# Mutating a minibinder against the ribonuclease P protein

The target is the ribonuclease P protein component from Spirochaetaceae.

Target sequence: MKENLTKNERLGKKSDLNRIFANGNTSKCYGAKILFLKSSLTYSRFAITIVRKFGNAVERNYTKRIFREFFRKQKFSIKESYDIVFVVYPGDFSYQNRLEQFNLLIKRANLVKSH

Starting binder: DEDDDDDDDEDRKEAEKLFDKYLKKAQKLGKKIEKAKENGASEKEIEKLEKARDKNIDEMFEHVPVVFGGDDDD

Modelled complex:
Amino acid sequence: MKENLTKNERLGKKSDLNRIFANGNTSKCYGAKILFLKSSLTYSRFAITIVRKFGNAVERNYTKRIFREFFRKQKFSIKESYDIVFVVYPGDFSYQNRLEQFNLLIKRANLVKSH
Amino acid sequence: DEDDDDDDDEDRKEAEKLFDKYLKKAQKLGKKIEKAKENGASEKEIEKLEKARDKNIDEMFEHVPVVFGGDDDD
């Protein structure tokens, strides 16, 4: 079995992203936002939006990787059947700050499983 | 000594403001599309609104690029 299970969990189609940006619910915290929309799939999908002027390419790729890792590590605690987009803004945020942003956004979006 | 939030806060505010501008317009168009569907608008009218929504989001990505899974390596 190939490890790349996250391919199905990643939002890739432009039409899906357009729908989420236009119709999605939003929540925010200091330094980031979340957009989320219920889908008909049995699993949740996610994408990360990083402002192009945000750091250099190494910093942007690192931020993308840590948000993907946050999602992977917590996906069993996150509600299924949602399309989720994280919007990450520039700032001097540590790894721990970004983890707090991720957790807070998921909580504010009511995406934490109850049981 | 922990963080100098003023400079980062200004960069964040500017990026957030720009993104919010495009996001608000996209969501206004999304609501317009929902209303049109409820009111029985034709497929052609819905398609025009969807094209406008998509064009607005394309313009947003000129300024605030989106990193996608699967197509980031392209």

All structures and binding outcomes here are computed predictions, not measurements.

## Glu16 to Met, Arg53 to Tyr, Pro65 to Phe

The binder's Glu16, Arg53 and Pro65 rest against the target's Tyr89, Ala22 and Arg52, respectively. If these mutations go ahead, the running best, for now the starting design, is predicted to remain the far better binder. The mutant has no reliable modelled placement, leaving the cause open.

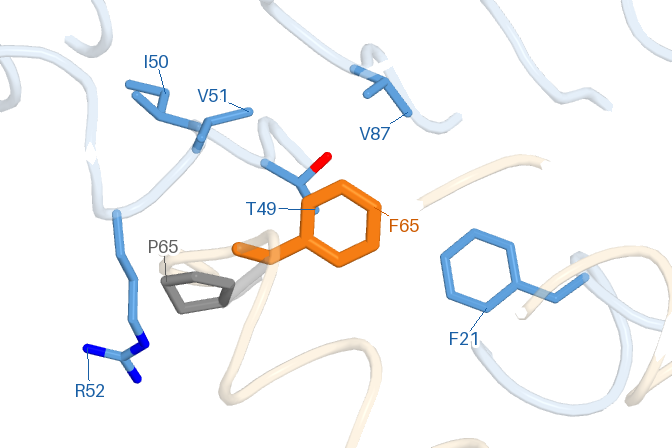
Pro65 to Phe near target Ile50, Val51 and Arg52, with the old side chain gray, the new one orange and target residues blue. Each close-up shows one of several predicted models, with close polar atoms joined by dashes; the text counts only contacts that most of the models share.

## Asp8 to Glu, Asp9 to Pro, Arg53 to Trp

On the binder, Asp8 grazes target Asp92, Asp9 hydrogen-bonds to target Tyr30, and Arg53 meets target Ala22. Bearing these substitutions, the binder is expected to bind much less strongly. Its position is uncertain. Proline may disturb the first helix, or tryptophan may fit poorly beside Ala22.

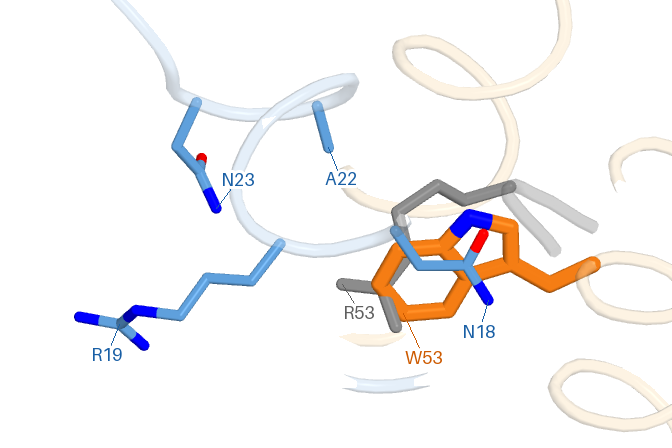
Arg53 to Trp near target Asn18, Arg19, Ala22 and Asn23.

## Glu16 to Val, Leu23 to Asp, Ile57 to Val

Binder Leu23 lies against the target's Phe21 and Leu35, while Glu16 meets target Tyr89 and Ile57 meets target Asn18. This mutant's predicted binding is far weaker than that of the running best. No dependable complex emerges. Aspartate is a likely contributor, since burying a charge against hydrophobic side chains is costly.

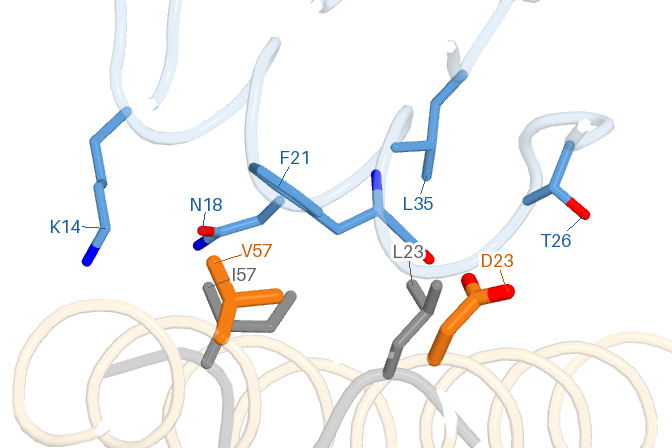
Leu23 to Asp and Ile57 to Val, overlaid on the earlier pose, near target Asn18, Phe21 and Leu35.

## Asp8 to Ser, Asp9 to Leu, Gly69 to Ser

Binder Asp8 skims target Asp92, Asp9 bonds to target Tyr30, and Gly69, in the tail, brushes target Arg10 and Arg68. With these mutations, the running best should be roughly matched, according to the prediction, so it stays.

The Tyr30 bond disappears, while the binder's Pro65, Val67 and Ser69 form backbone hydrogen bonds with the target's Arg52, Ile50 and Ile48. Gains and losses may cancel.

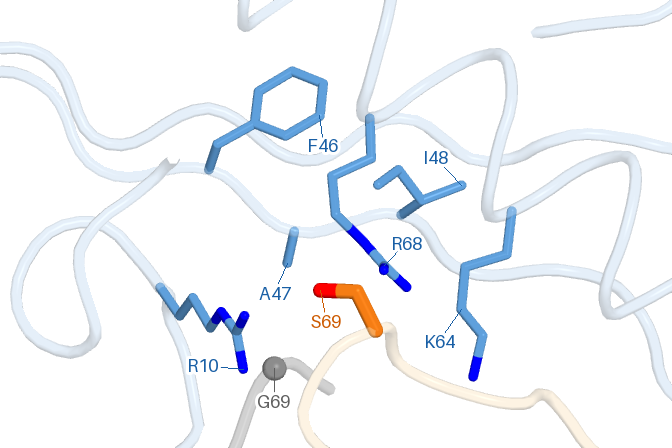
Gly69 to Ser near target Arg10, Ile48 and Arg68.

## Asp5 to Pro, Gln27 to Phe

Binder Asp5 has no lasting partner, but Gln27 touches target Ala22 and hydrogen-bonds to the backbone of target Phe21 and Gly24. Carrying both mutations, the binder is predicted to bind less strongly. The docking is unreliable, though phenylalanine's inability to make those bonds offers a plausible reason.

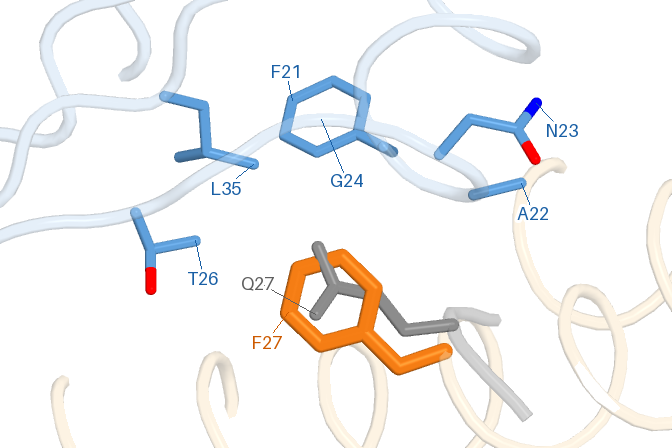
Gln27 to Phe near target Phe21, Ala22 and Gly24.

## Phe68 to Glu, Gly69 to His

In the binder's tail, Phe68 leans on target Leu17, and Gly69 skims target Arg10 and Arg68. The mutant's computed binding is about on par with the running best, which is retained. Glu68 only grazes the target's Leu11, Ala47, Ile48 and Lys64, and His69 brushes its Arg68. The aromatic ring seems dispensable here.

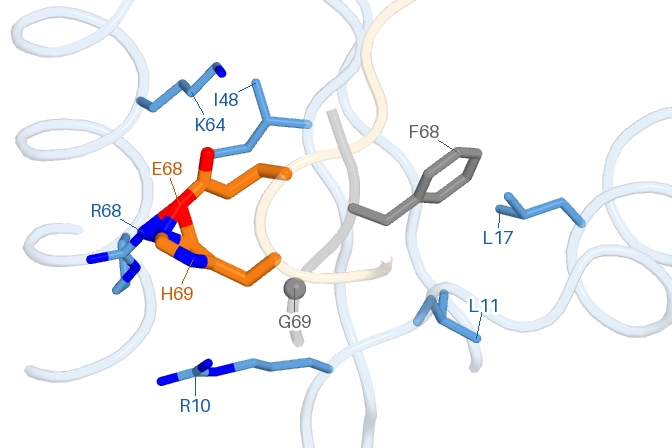
Phe68 to Glu and Gly69 to His near target Leu17, Lys64 and Arg68.

## Gln27 to Asn, Phe68 to Leu, Asp72 to Pro

Binder Gln27 bonds to the target's backbone, Phe68 touches target Leu17, and Asp72 forms a salt bridge with target Arg68. If all three change, the running best is expected to stay the better binder. The mutant cannot be placed with certainty. The shorter asparagine may not reach the backbone, and proline cannot keep the salt bridge.

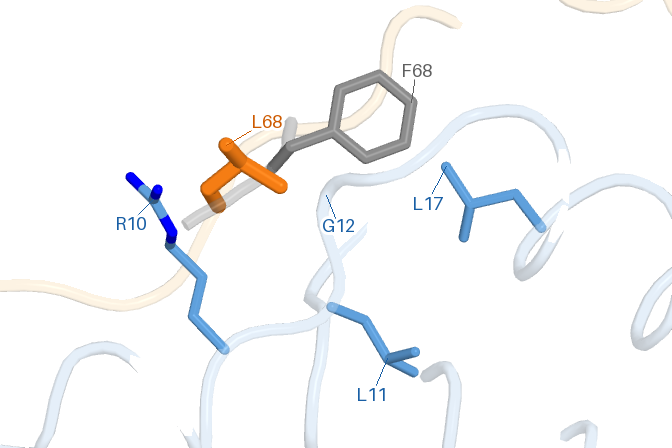
Phe68 to Leu near target Leu11, Gly12 and Leu17.

## Ala15 to Met, Val66 to Thr, Gly69 to Pro

Binder Ala15 sits against target Val51 and Pro90, Val66 meets target Thr49, and Gly69 lightly touches target Arg10 and Arg68. With these substitutions, the binder is predicted to bind more strongly, and it becomes the running best.

Met15 reaches target Val51 and Lys53, Thr66 contacts target Thr49 and Ile50, and Pro69 meets target Ala47. Binder Pro65 and Val67 gain backbone bonds to target Arg52 and Ile50. Similar bonds arose without benefit in the Ser69 mutant, so added packing or a stiffer tail may matter, though no single mutation can be credited.

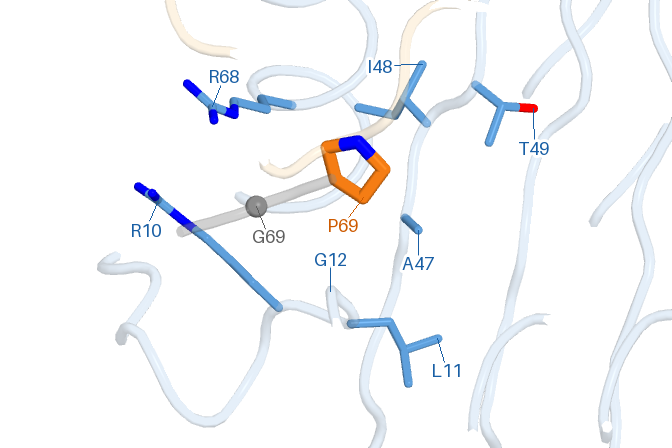
Gly69 to Pro near target Ala47, Ile48 and Thr49.

## Asp54 to Ser, Pro69 to Trp

Binder Asp54 hydrogen-bonds to target Asn18, and Pro69 rests on target Ala47. Modelled binding for this mutant is far weaker than for the running best.

Trp69 spreads across the target's Leu5, Arg10, Phe46, Ala47 and Arg68, but Ser54 lets go of Asn18, and binder Gln27 loses its bond to target Phe21. Extra contact at the tail apparently cannot offset losses along the helices.

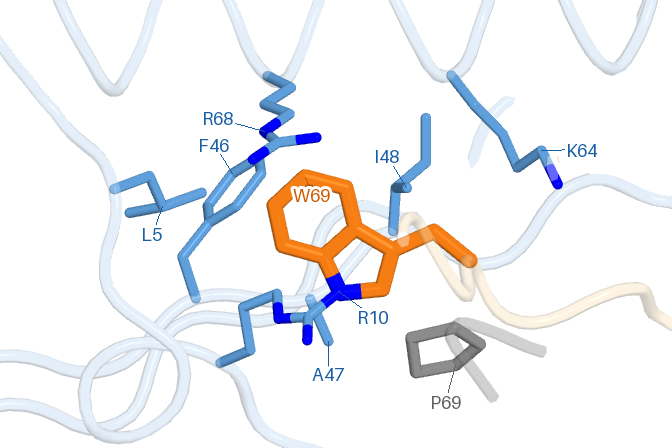
Pro69 to Trp near target Leu5, Arg10, Phe46, Ala47 and Arg68.

## Arg12 to Ser, Ala26 to Glu, Pro69 to Thr

Binder Arg12 grazes target Pro90 and Gly91, Ala26 grazes target Ala22, and Pro69 contacts target Ala47. Should these mutations be made, the running best is predicted to be much the better binder. The mutant has no trustworthy pose, and the modest contacts at stake do not explain so large a drop.

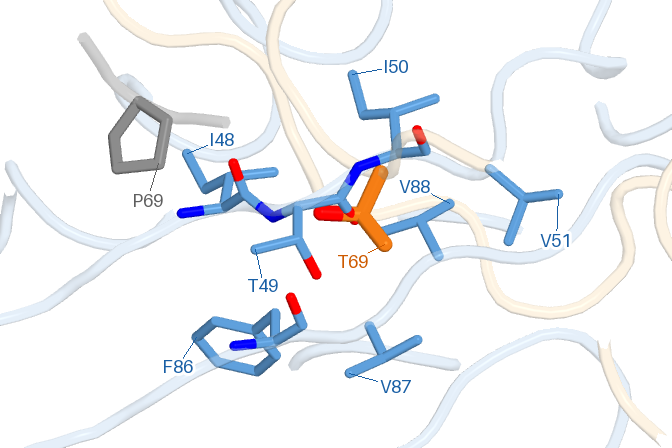
Pro69 to Thr, overlaid on the earlier pose, with target Ile48, Thr49, Ile50 and Val51.

## Asp4 to Tyr, Asp5 to Glu, Phe68 to Leu

Binder Asp4 and Asp5 make no persistent contact, and Phe68 now lies on target Thr49. Bearing these changes, the binder is expected to bind more strongly, and it takes over as the running best.

Tyr4 and Glu5 stay free. Leu68 touches both Thr49 and Lys14 of the target, and binder Phe61 also picks up Lys14. Leucine may fit better here, but it appeared in a weaker mutant earlier, so any benefit probably depends on context.

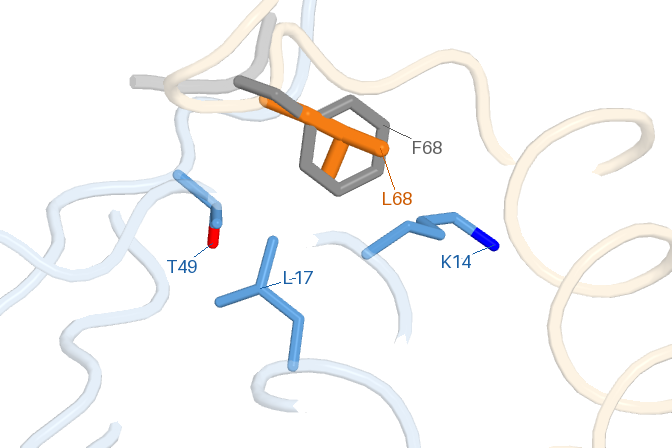
Phe68 to Leu near target Lys14, Leu17 and Thr49.

## Phe19 to Val, Arg53 to Phe

Binder Phe19 nestles against target Phe21 and Val87, and Arg53 against target Ala22. This mutant's predicted binding falls far below that of the running best, and no convincing complex forms. Valine may underfill the hydrophobic patch. Every aromatic tried at binder position 53 has also accompanied a steep drop, though never as the only mutation.

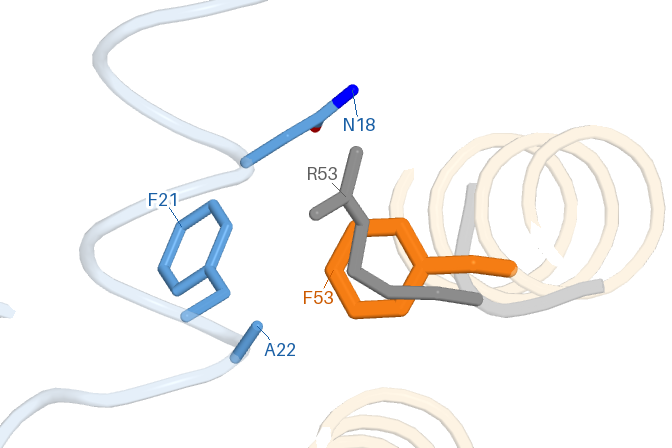
Arg53 to Phe near target Asn18, Phe21 and Ala22.

## Asp54 to Asn, Asp58 to Ser, Phe61 to Tyr

Along the binder's second helix, Asp54 bonds to target Asn18, Asp58 pairs with target Lys14, and Phe61 touches target Lys14 and Phe21. If these mutations go ahead, the prediction leaves the running best far in front.

Asn54 only brushes Asn18, Ser58 loses the salt bridge, and Tyr61 keeps just Phe21. The binder's tail sheds contacts too. Removing acids that face a positively charged target is a likely cost.

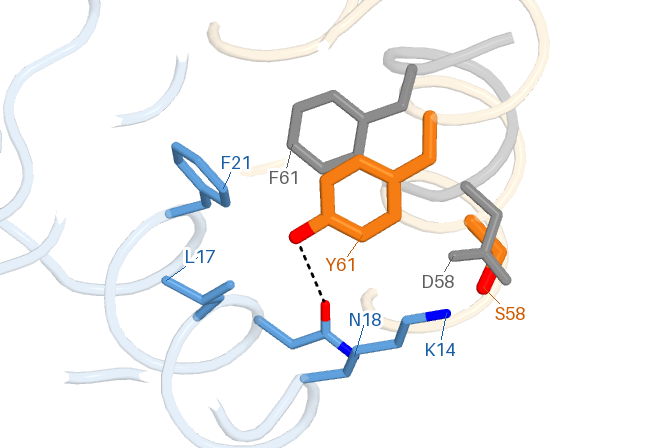
Phe61 to Tyr and Asp58 to Ser near target Lys14, Asn18 and Phe21.

## Glu34 to Asp, Asp54 to Gln, Val67 to Ala

Binder Glu34 skims target Asn23, and Asp54 bonds to target Asn18. Val67 pairs its backbone with target Ile50 and leans on target Arg52. So altered, the binder is computed to bind much less strongly, with no settled pose. Every replacement of Asp54 has come with a large drop, suggesting it matters, although alanine's smaller surface could also contribute.

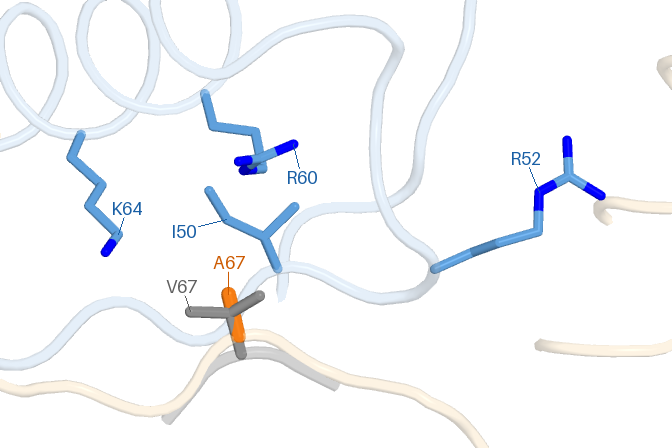
Val67 to Ala near target Ile50, Arg52, Arg60 and Lys64.

## Phe19 to Trp, Phe61 to His

Binder Phe19 contacts target Phe21 and Val87, while Phe61 contacts target Lys14 and Phe21. The mutant's predicted binding is stronger than that of the running best, so both mutations are carried forward.

Trp19 keeps its partners and adds target Lys33 and Leu35, while His61 retains Phe21. Binder Arg12 gains a hydrogen bond to the backbone of target Pro90, and binder Gly30 bonds to target Asn23. The larger indole ring plausibly covers the hydrophobic patch more fully, though histidine's share is unknown.

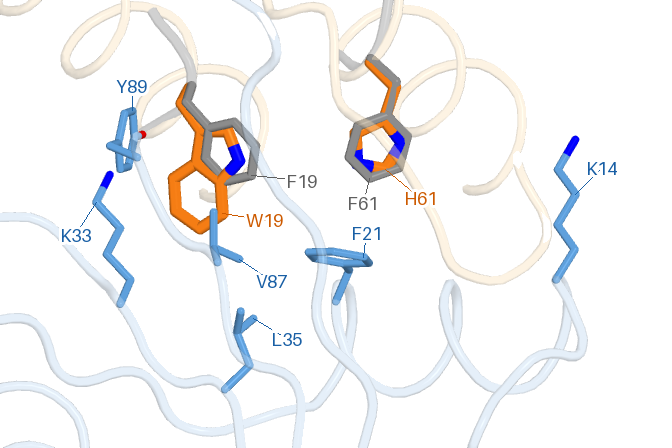
Phe19 to Trp and Phe61 to His near target Phe21, Lys33, Leu35 and Val87.

## Asp6 to Glu, Asp9 to Glu, Trp19 to Phe

Binder Asp6 and Asp9 have no stable partners, while Trp19 covers target Phe21, Lys33, Leu35 and Val87. With these mutations, the running best is expected to remain the better binder.

Glu6 stays free and Glu9 bonds to target Tyr30, but Phe19 falls short of Leu35. Binder Arg12 also leaves target Phe54 for Tyr30 and Tyr89. The smaller ring may cost more than the new bonds return.

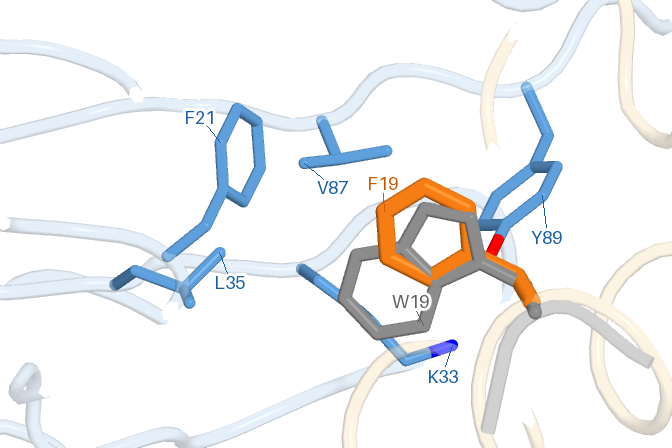
Trp19 to Phe near target Phe21, Lys33, Leu35 and Val87.

## Asp8 to Thr, Trp19 to Phe

Binder Asp8 rests on target Phe54, and Trp19 spans the patch around target Phe21. Bearing both substitutions, the binder is predicted to bind less strongly. Thr8 loses Phe54, and Phe19 again misses target Leu35. The repeated loss with different companion mutations supports tryptophan here, without isolating it.

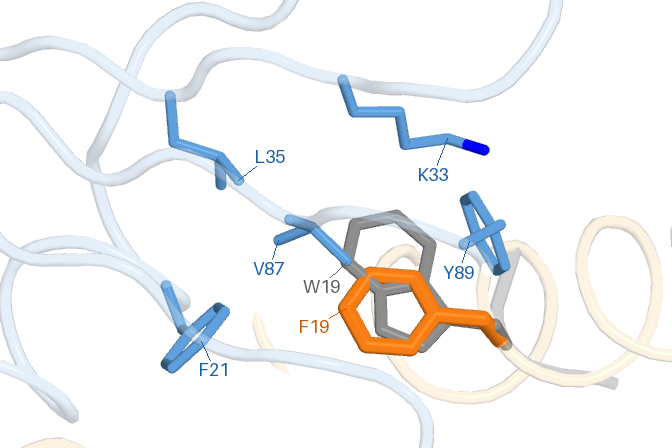
Trp19 to Phe beside target Phe21, Leu35, Val87 and Tyr89.

## Asp6 to Glu, Asp7 to Tyr, His63 to Lys

None of these binder residues holds a regular contact with the target. The mutant's computed binding is about level with the running best, which stays. The replacements also remain unengaged, probably explaining the tie. Binder Arg12 again trades target Phe54 for Tyr30 and Tyr89, so that shift alone seems harmless.

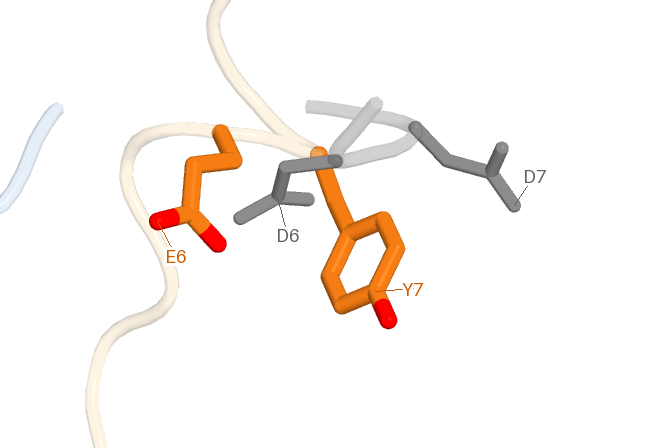
Asp7 to Tyr and Asp6 to Glu, with the old binder overlaid on the new pose and no target residue close enough to draw.

## Asp7 to Tyr, Leu18 to Ile

Neither Asp7 nor Leu18, both in the binder's first helix, consistently touches the target. If both change, the running best is predicted to be roughly matched, and it is kept. Tyr7 merely grazes target Phe54 and Ile18 stays clear, so both likely sit too far out to matter.

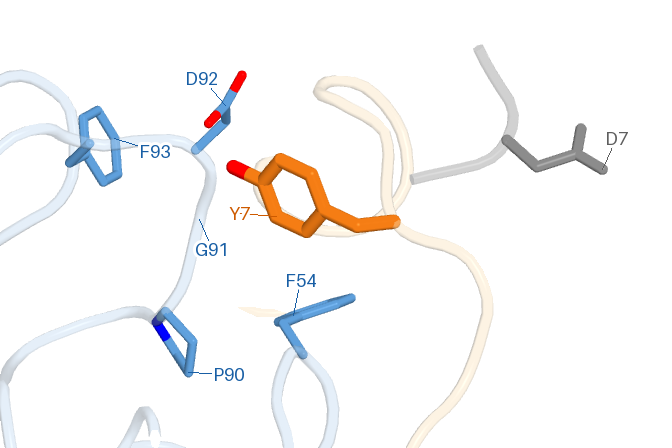
Asp7 to Tyr near target Phe54, Pro90 and Gly91, with the old binder overlaid on the new pose.

## The final design

The overall best carries Asp4 to Tyr, Asp5 to Glu, Ala15 to Met, Phe19 to Trp, Phe61 to His, Val66 to Thr, Phe68 to Leu and Gly69 to Pro. It is predicted to bind far better than the starting design, with a confidently modelled interface.

Final sequence: DEDYEDDDDEDRKEMEKLWDKYLKKAQKLGKKIEKAKENGASEKEIEKLEKARDKNIDEMHEHVPTVLPGDDDD

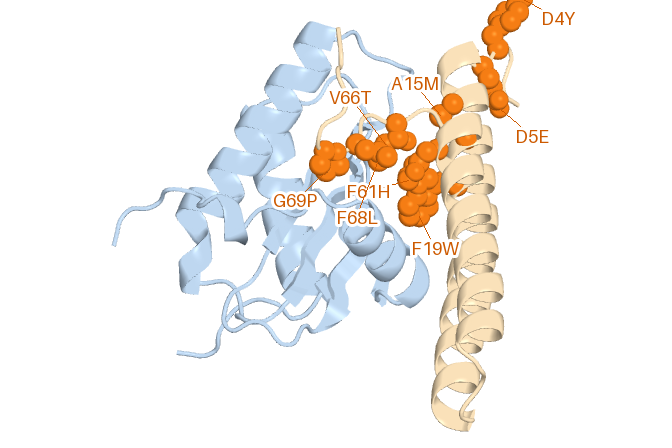
The final complex, with the target pale blue, the binder pale orange and side chains that differ from the start as orange spheres.

## What this target wants

The predictions favor a hydrophobic center over the target's Phe21, Leu35 and Val87. Binder Trp19 and Leu23 cover this patch, while Ile57, Met60 and His61 close around Phe21.

Around that center, they favor polar side chains of the right reach and charge. Binder Gln27 bonds to the target's backbone, Asp54 bonds to target Asn18, and Asp20 and Asp58 pair with target Lys33 and Lys14.

The favored tail runs along the target's strand, with binder Pro65 and Val67 making backbone bonds to target Arg52 and Ile50, followed by Leu68 and Pro69. Binder Met15 adds contact with target Lys53, while the first few binder positions appear tolerant.

The predictions argue against a smaller residue at binder position 19, a charge at 23, aromatics at 53, and replacing Gln27 or Asp54. Since every mutant changes several residues, each of these preferences remains an inference.